Q: What is the starting design, and how does it sit on its target?

A: It is a nanobody against a PaaI family thioesterase from Sphingomonadaceae, possibly just one domain of that protein. All structures and binding effects here are computed predictions, not measurements.

Target: MLTSLIDQACGVAVMSRLGRRLAISTLNLKVDHVRSPEARCSATAWAHCYDATEHRAFVRTEVWDTDPSHLIATAQGVFSINRAVGS

Starting nanobody: QVQLVETGGGLVQAGGSLRLSCAASGRTIRNYDIAWFRQAPGTEREFVALILSSGLTIYADSVKGRFVISRDNDKNMAYLQMNSLKSEDTAIYYCGAGRDLLYRRIFNEDEYDYWGQGTQVTVSS

Numbering is sequential along each chain, with no antibody scheme. The nanobody's CDR2 runs beside a target strand, with Thr57 pairing backbone to backbone with the target's Ala43 and Ala45. The binder's Phe47, Ile58 and CDR3 cover a target helix bearing Leu5, Gln8 and Val12. From the framework, Asp61 and Lys64 reach the target's His48 and Trp46.

Q: What does R104D do to the starting nanobody?

A: The variant is far less likely to bind, by the model. The binder's Arg104 makes a backbone hydrogen bond to the target's Gln8, and with aspartate no reliable pose emerges. Aspartate has the same backbone, so its short, negative side chain may be at fault.

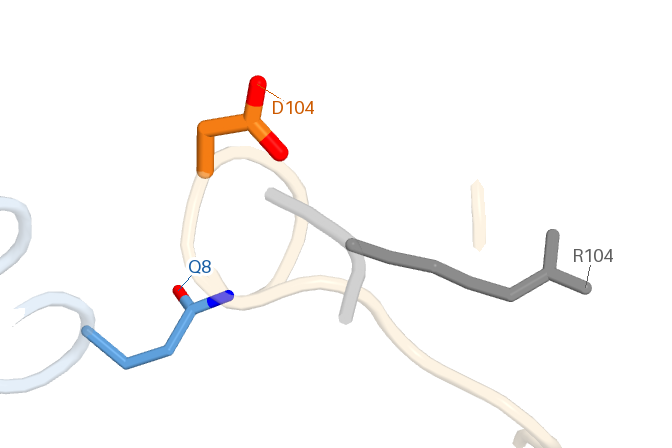
R104D overlaid on the earlier pose near target Gln8, with the old side chain gray, the new one orange and target residues blue. In every panel, a dashed line is a polar contact in that particular model; the text counts only contacts that most of the models share.

Q: And Y103I, next door?

A: This is also much less likely to bind, by the model. The binder's Tyr103 only grazes the target's Ser4 and Gln8, yet the isoleucine variant cannot be placed with confidence. Such light contacts don't explain the loss; the ring may help shape CDR3.

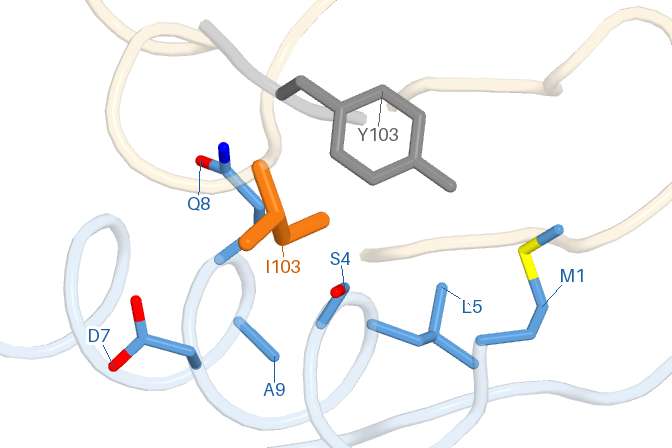
Y103I overlaid on the earlier pose, with target Ser4, Leu5 and Gln8.

Q: What about L102E?

A: By the model, binding becomes far less likely. The binder's Leu102 rests against the target's Ser4 and Leu5 and hydrogen-bonds to Gln8 through its backbone. Glutamate yields no dependable pose, perhaps because in this arrangement it brings a charge up against a hydrophobic leucine.

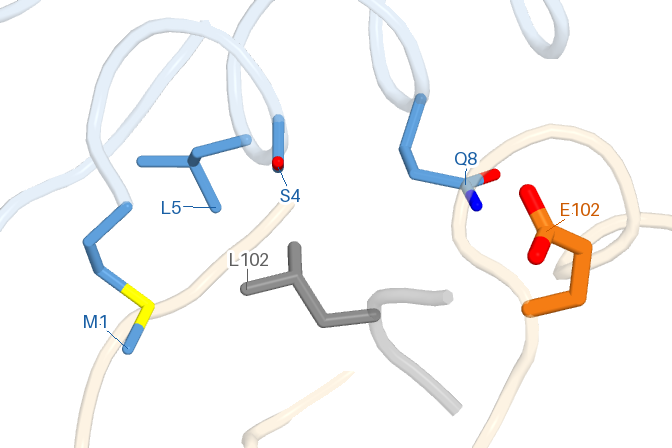
L102E overlaid on the earlier pose, with target Ser4, Leu5 and Gln8.

Q: How does L56Q fare in CDR2?

A: It is predicted to bind more tightly and becomes the current lead. The binder's Leu56 lies against the target's Met1, Ser42 and Ala43, whereas glutamine leans on Leu5. The binder's Ser54 also gains a backbone hydrogen bond to target Ser42, while its Phe107 loses touch with target Ile24. A flexible, polar side chain may let CDR2 settle more comfortably here.

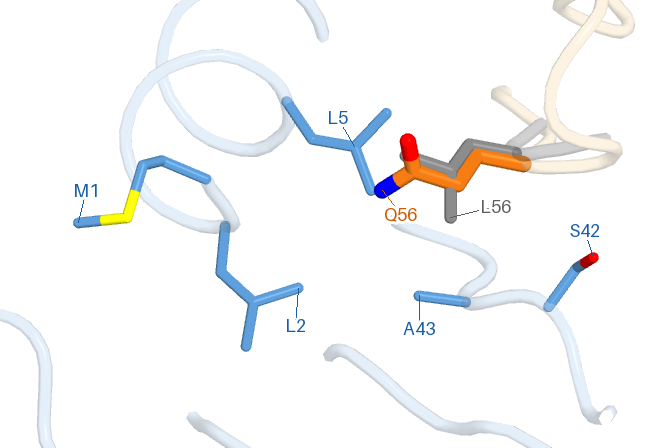
L56Q, with target Met1, Leu5, Ser42 and Ala43.

Q: What happens when L52I/F107L is added to that lead?

A: Predicted binding stays about the same, so neither substitution is kept. Binder position 52 trades a glancing contact with target Leu5 for one with Met1. Leucine at 107 keeps the phenylalanine's contacts with target Val12, Met15 and Arg21 but loses Gly11. Hydrogen bonds come and go elsewhere, and the ring appears dispensable, at least in this pair.

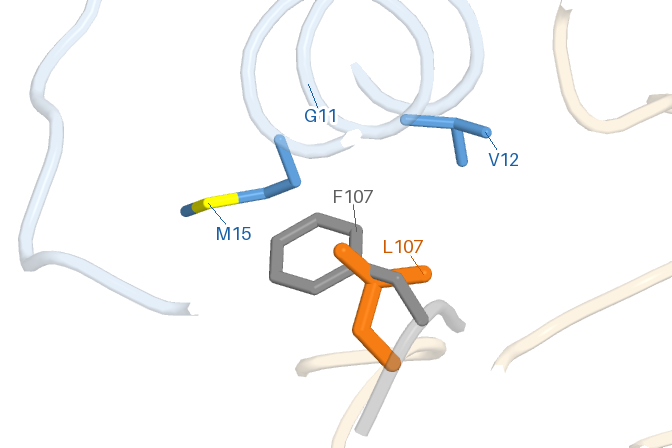
F107L, with target Gly11, Val12 and Met15.

Q: What does L102P do?

A: It makes binding much less likely, by the model, and leaves no trustworthy pose. The binder loses the leucine that meets target Ser4 and Leu5. Proline also restricts the backbone, which could disturb the hydrogen bond from this position to target Gln8.

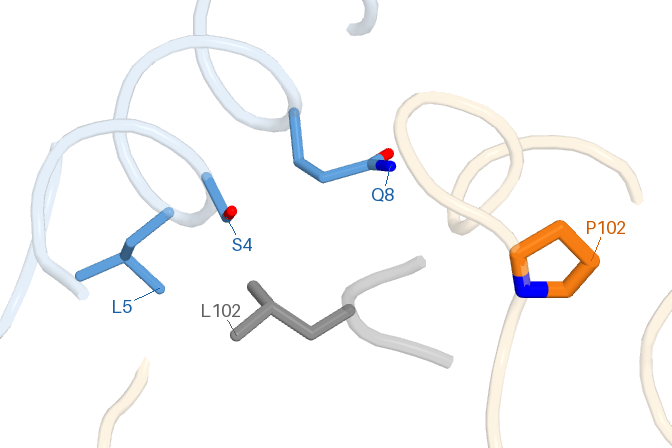
L102P overlaid on the earlier pose, with target Ser4, Leu5 and Gln8.

Q: And Q56V?

A: The model rates this variant far less likely to bind. The lead's Gln56 reaches the target's Leu5, but with valine the placement becomes uncertain. Valine is short, nonpolar and branched next to the backbone, so it may lack the reach and flexibility that this spot needs.

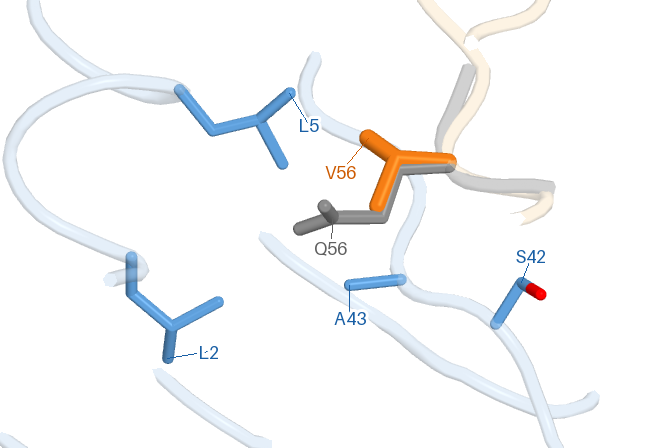
Q56V overlaid on the earlier pose, with target Leu5, Ser42 and Ala43.

Q: What comes of F107G?

A: It is predicted to stabilize the complex, and the current lead now carries L56Q/F107G. The binder's Phe107 covers target Gly11, Val12 and Met15 and makes a backbone hydrogen bond to Arg21; glycine merely brushes that surface. Meanwhile, the binder's Tyr59 gains a backbone pairing with target Ala45. Removing the bulk may let CDR2 seat better along the strand.

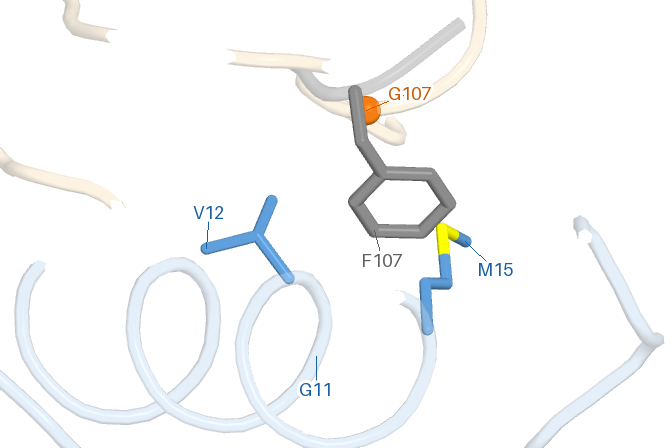
F107G, with target Gly11, Val12 and Met15.

Q: How about T57S/Y59N, along that strand?

A: The pair is predicted to bind much more tightly, and both substitutions join the current lead. The binder's Ser57 keeps threonine's hydrogen bonds to target Ala43, Thr44 and Ala45. Asn59 keeps the pairing with Ala45 but lies against target Trp46, where tyrosine lay against Thr44.

Elsewhere, the binder's Asp61 gains a backbone hydrogen bond to target Trp46, and Leu101 replaces Ile106 in bonding to target Gln8. Smaller side chains may allow a closer fit, though this variant alone cannot divide the credit.

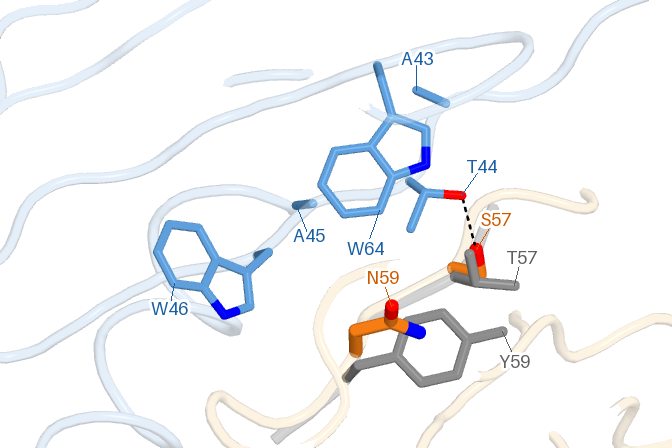
T57S/Y59N, with target Ala43, Thr44, Ala45 and Trp46.

Q: What does G55H/S57N change?

A: Predicted binding hardly moves, and the lead stays. The binder's His55 makes a backbone hydrogen bond to target Ser42, which glycine only skims. Asn57 preserves serine's bonds and adds another to the backbone of target Ala43, along with closer contact with Thr44. The extra bonds may only repay the cost of taking polar groups out of water.

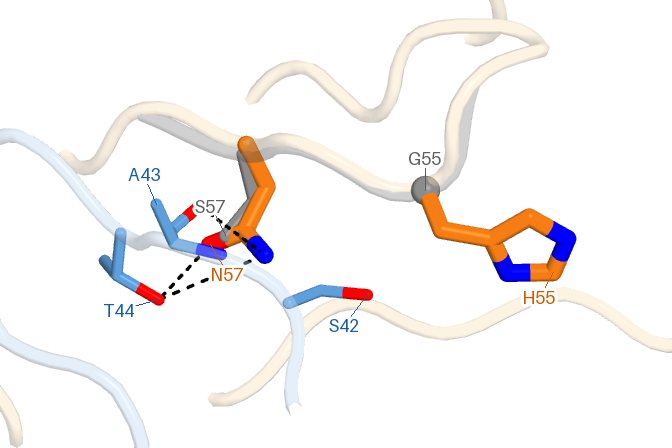
G55H/S57N, with target Ser42, Ala43 and Thr44.

Q: What if Q56L restores the original leucine?

A: The variant is predicted to bind more weakly. Like glutamine, the binder's Leu56 touches target Leu5, and it adds Ala43, so lost contact is not the explanation. Glutamine now comes out ahead in two backgrounds, suggesting that its polar tip suits this site.

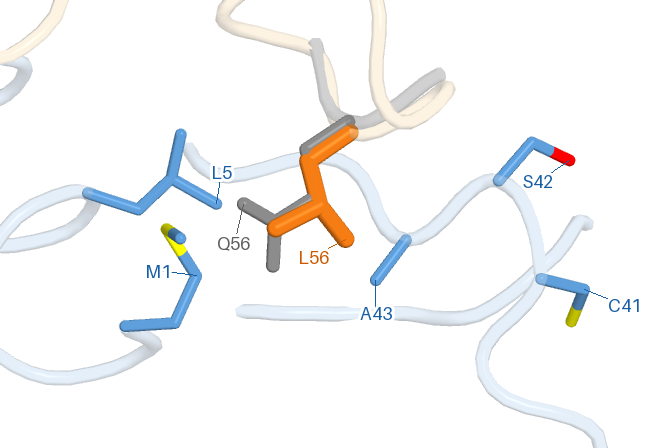
Q56L, with target Leu5, Ser42 and Ala43.

Q: And S57A?

A: Binding is predicted to be essentially unchanged, and serine stays. The binder's Ala57 gives up the hydrogen bond to target Thr44 but still touches it, and the pairing with Ala43 and Ala45 survives. The backbone therefore seems to matter more here than the hydroxyl.

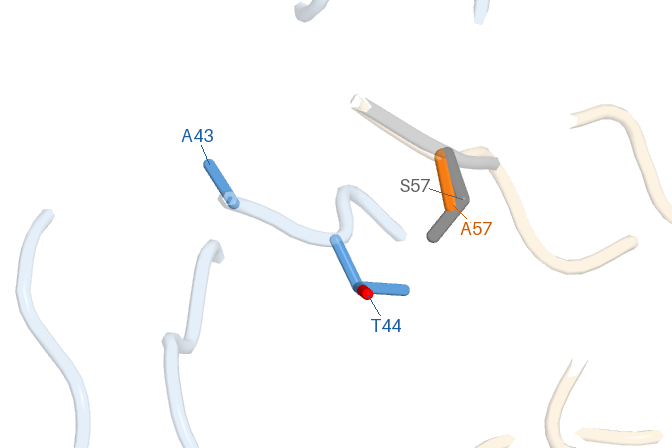
S57A, with target Ala43 and Thr44.

Q: What does N59Y do on its own?

A: It is predicted to destabilize the complex severely. The binder's Tyr59 still pairs with target Ala45 but moves from Trp46 back to Thr44. The binder also loses the backbone bonds from Asp61 to target Trp46 and from Leu101 to target Gln8, while Ile106 regains its bond to Gln8. Since Ser57 is still present, this points to Asn59 as the main source of the earlier pair's gain.

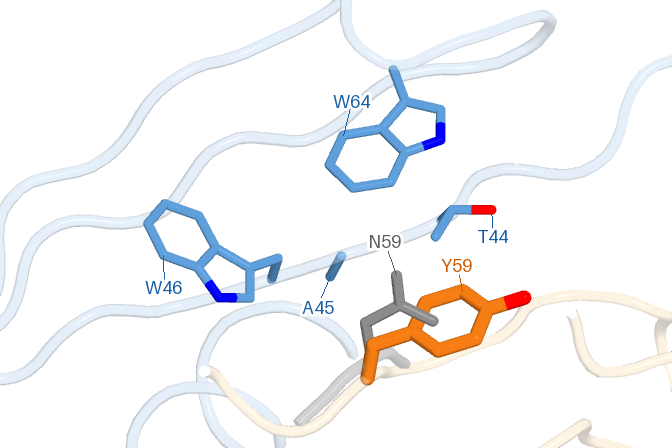
N59Y, with target Thr44, Ala45 and Trp46.

Q: How does S57A/L101I compare with the current lead?

A: The two are about equally likely to bind, by the model, so the lead stands. The binder's Ala57 again holds the strand pairing. Ile101 loses leucine's backbone hydrogen bond to target Gln8, while the binder's Leu102 moves against that residue. The lost bond does not look essential.

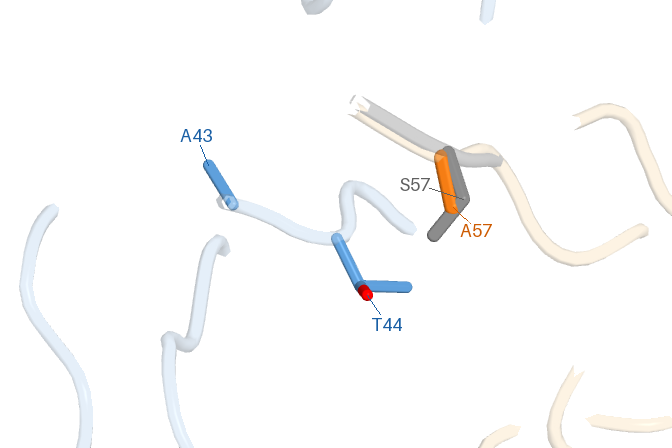
S57A, with target Ala43 and Thr44.

Q: What about N59K?

A: Weaker binding is predicted. The binder's Lys59 keeps the pairing with target Ala45 but lies against Thr44 and Trp64 instead of Trp46, and Leu101 loses its bond to target Gln8. Lysine and tyrosine both miss Trp46, which suggests that a compact side chain fits better.

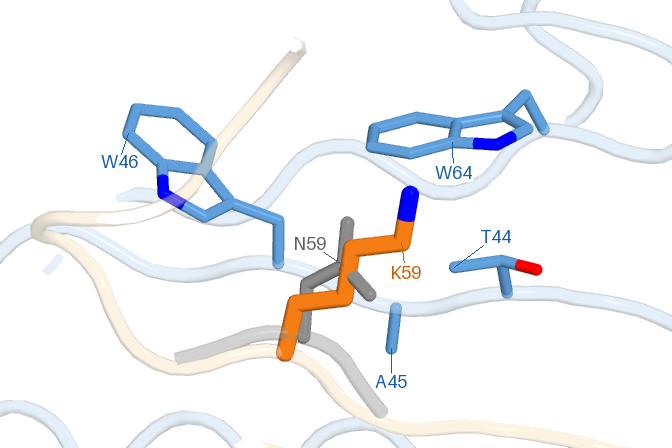
N59K, with target Thr44, Ala45, Trp46 and Trp64.

Q: What happens with L102D/R104Y in CDR3?

A: Predicted binding is about level with the lead, and the pair is not kept. The binder's Asp102 has no lasting target contact, giving up Ser4 and Gln8. Tyr104 leaves Gln8 to lie against target Met15, Arg21, Ala23 and Ile24, hydrogen-bonding to the Ile24 backbone. The binder's Tyr103 also gains contact with target Asp7 and Gln8, while Asn59 leaves target Trp46.

The new aromatic contacts may offset the losses, though neither substitution is isolated. Leu102 and Arg104 can evidently be replaced together in this rearranged loop.

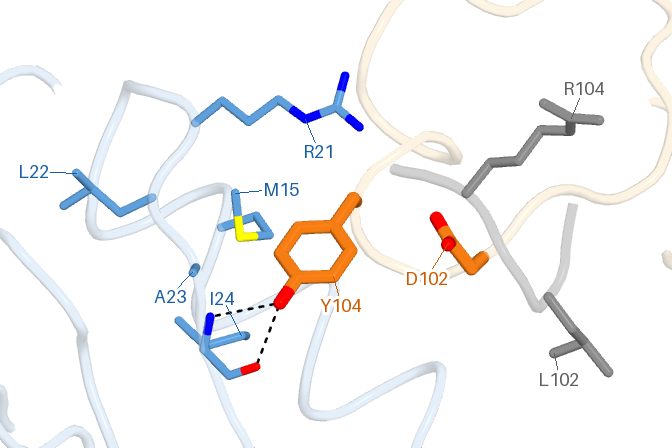
L102D/R104Y, with the old binder overlaid on the new pose near target Met15, Arg21, Ala23 and Ile24.

Q: And Q56Y?

A: It is predicted to bind far more weakly. The binder's Tyr56 touches target Met1, Ser42 and Ala43 as well as Leu5, but the pose shifts. Binder Asn59 loses target Trp46, and Leu101 loses its bond to target Gln8. The bulky ring seems to win local contact at the expense of the wider fit.

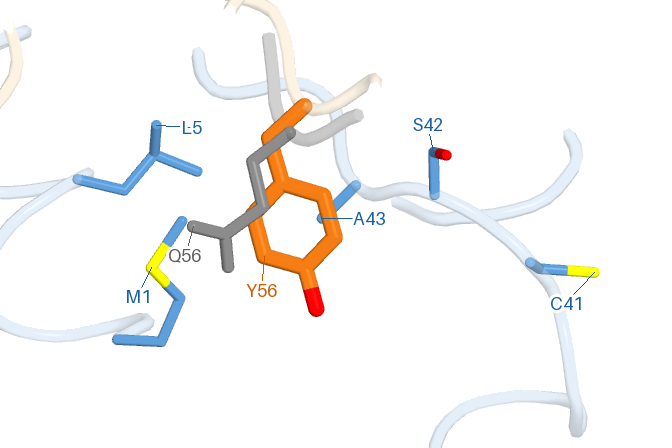
Q56Y, with target Met1, Leu5, Ser42 and Ala43.

Q: What is the effect of S57D/R105N?

A: Binding is much less likely, by the model, and no convincing pose forms. In the lead, Ser57 pairs with the target strand and Arg105 hydrogen-bonds to the backbone of target Leu22. Aspartate may put an unwelcome charge against the strand, or asparagine may fall short of Leu22; the two cannot be separated.

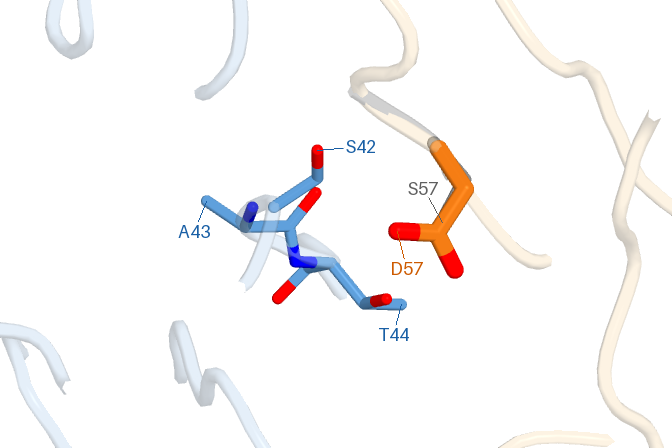
S57D overlaid on the earlier pose, with target Ser42, Ala43 and Thr44.

Q: How does N59Y/G107F fare?

A: A large destabilization of the complex is predicted. The binder's Phe107 covers target Gly11, Val12 and Met15 again, but Tyr59 trades target Trp46 for Thr44, and Leu101 loses its bond to target Gln8. N59Y alone already carries a heavy predicted cost, and restoring the phenylalanine does not rescue it.

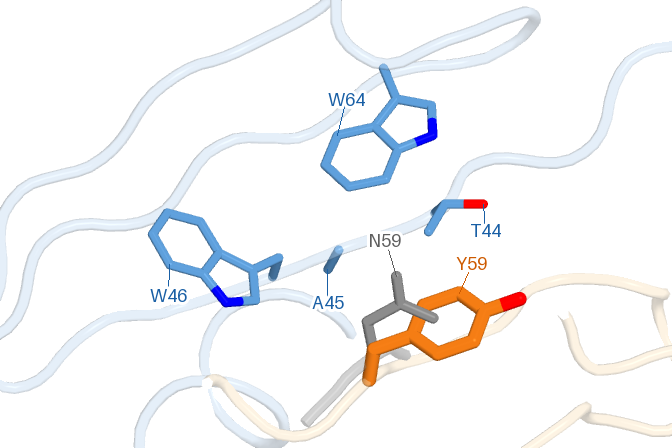
N59Y, with target Thr44, Ala45 and Trp46.

Q: Which design comes out best overall?

A: The nanobody carrying L56Q/T57S/Y59N/F107G. It is predicted to bind much more tightly than the start, with a confidently modelled interface.

Final nanobody: QVQLVETGGGLVQAGGSLRLSCAASGRTIRNYDIAWFRQAPGTEREFVALILSSGQSINADSVKGRFVISRDNDKNMAYLQMNSLKSEDTAIYYCGAGRDLLYRRIGNEDEYDYWGQGTQVTVSS

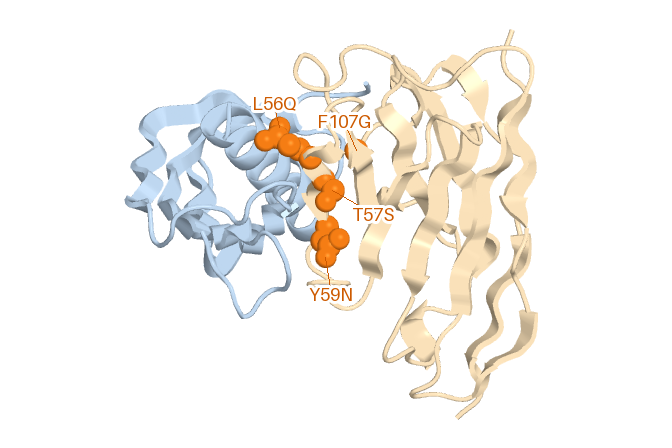
The whole final complex, with the target pale blue, the binder pale orange and side chains that differ from the start as orange spheres.

Q: What does this target want from a binder?

A: The predictions favor a CDR2 that pairs backbone to backbone with target Ala43 and Ala45. Binder position 57 can be serine or alanine, while 59 does best as a compact asparagine beside target Trp46. Position 56 prefers flexible, polar glutamine. Nearby, the binder's Asp61 bonds to target Trp46 and His48, and Lys64 forms a salt bridge with target Glu62.

Over the target helix, the favored design places hydrophobic Phe47, Ile58 and Ile106 around target Leu5 and Val12, with CDR3 backbone bonds to Gln8. It keeps Leu102, Tyr103, Arg104 and Arg105, and does better with glycine than phenylalanine at 107.

The predictions argue against valine, leucine or tyrosine at binder position 56, tyrosine or lysine at 59, the lone substitutions L102E, L102P, Y103I and R104D, and the pair S57D/R105N. Extra contact is no sure gain if it disturbs the fit along the strand.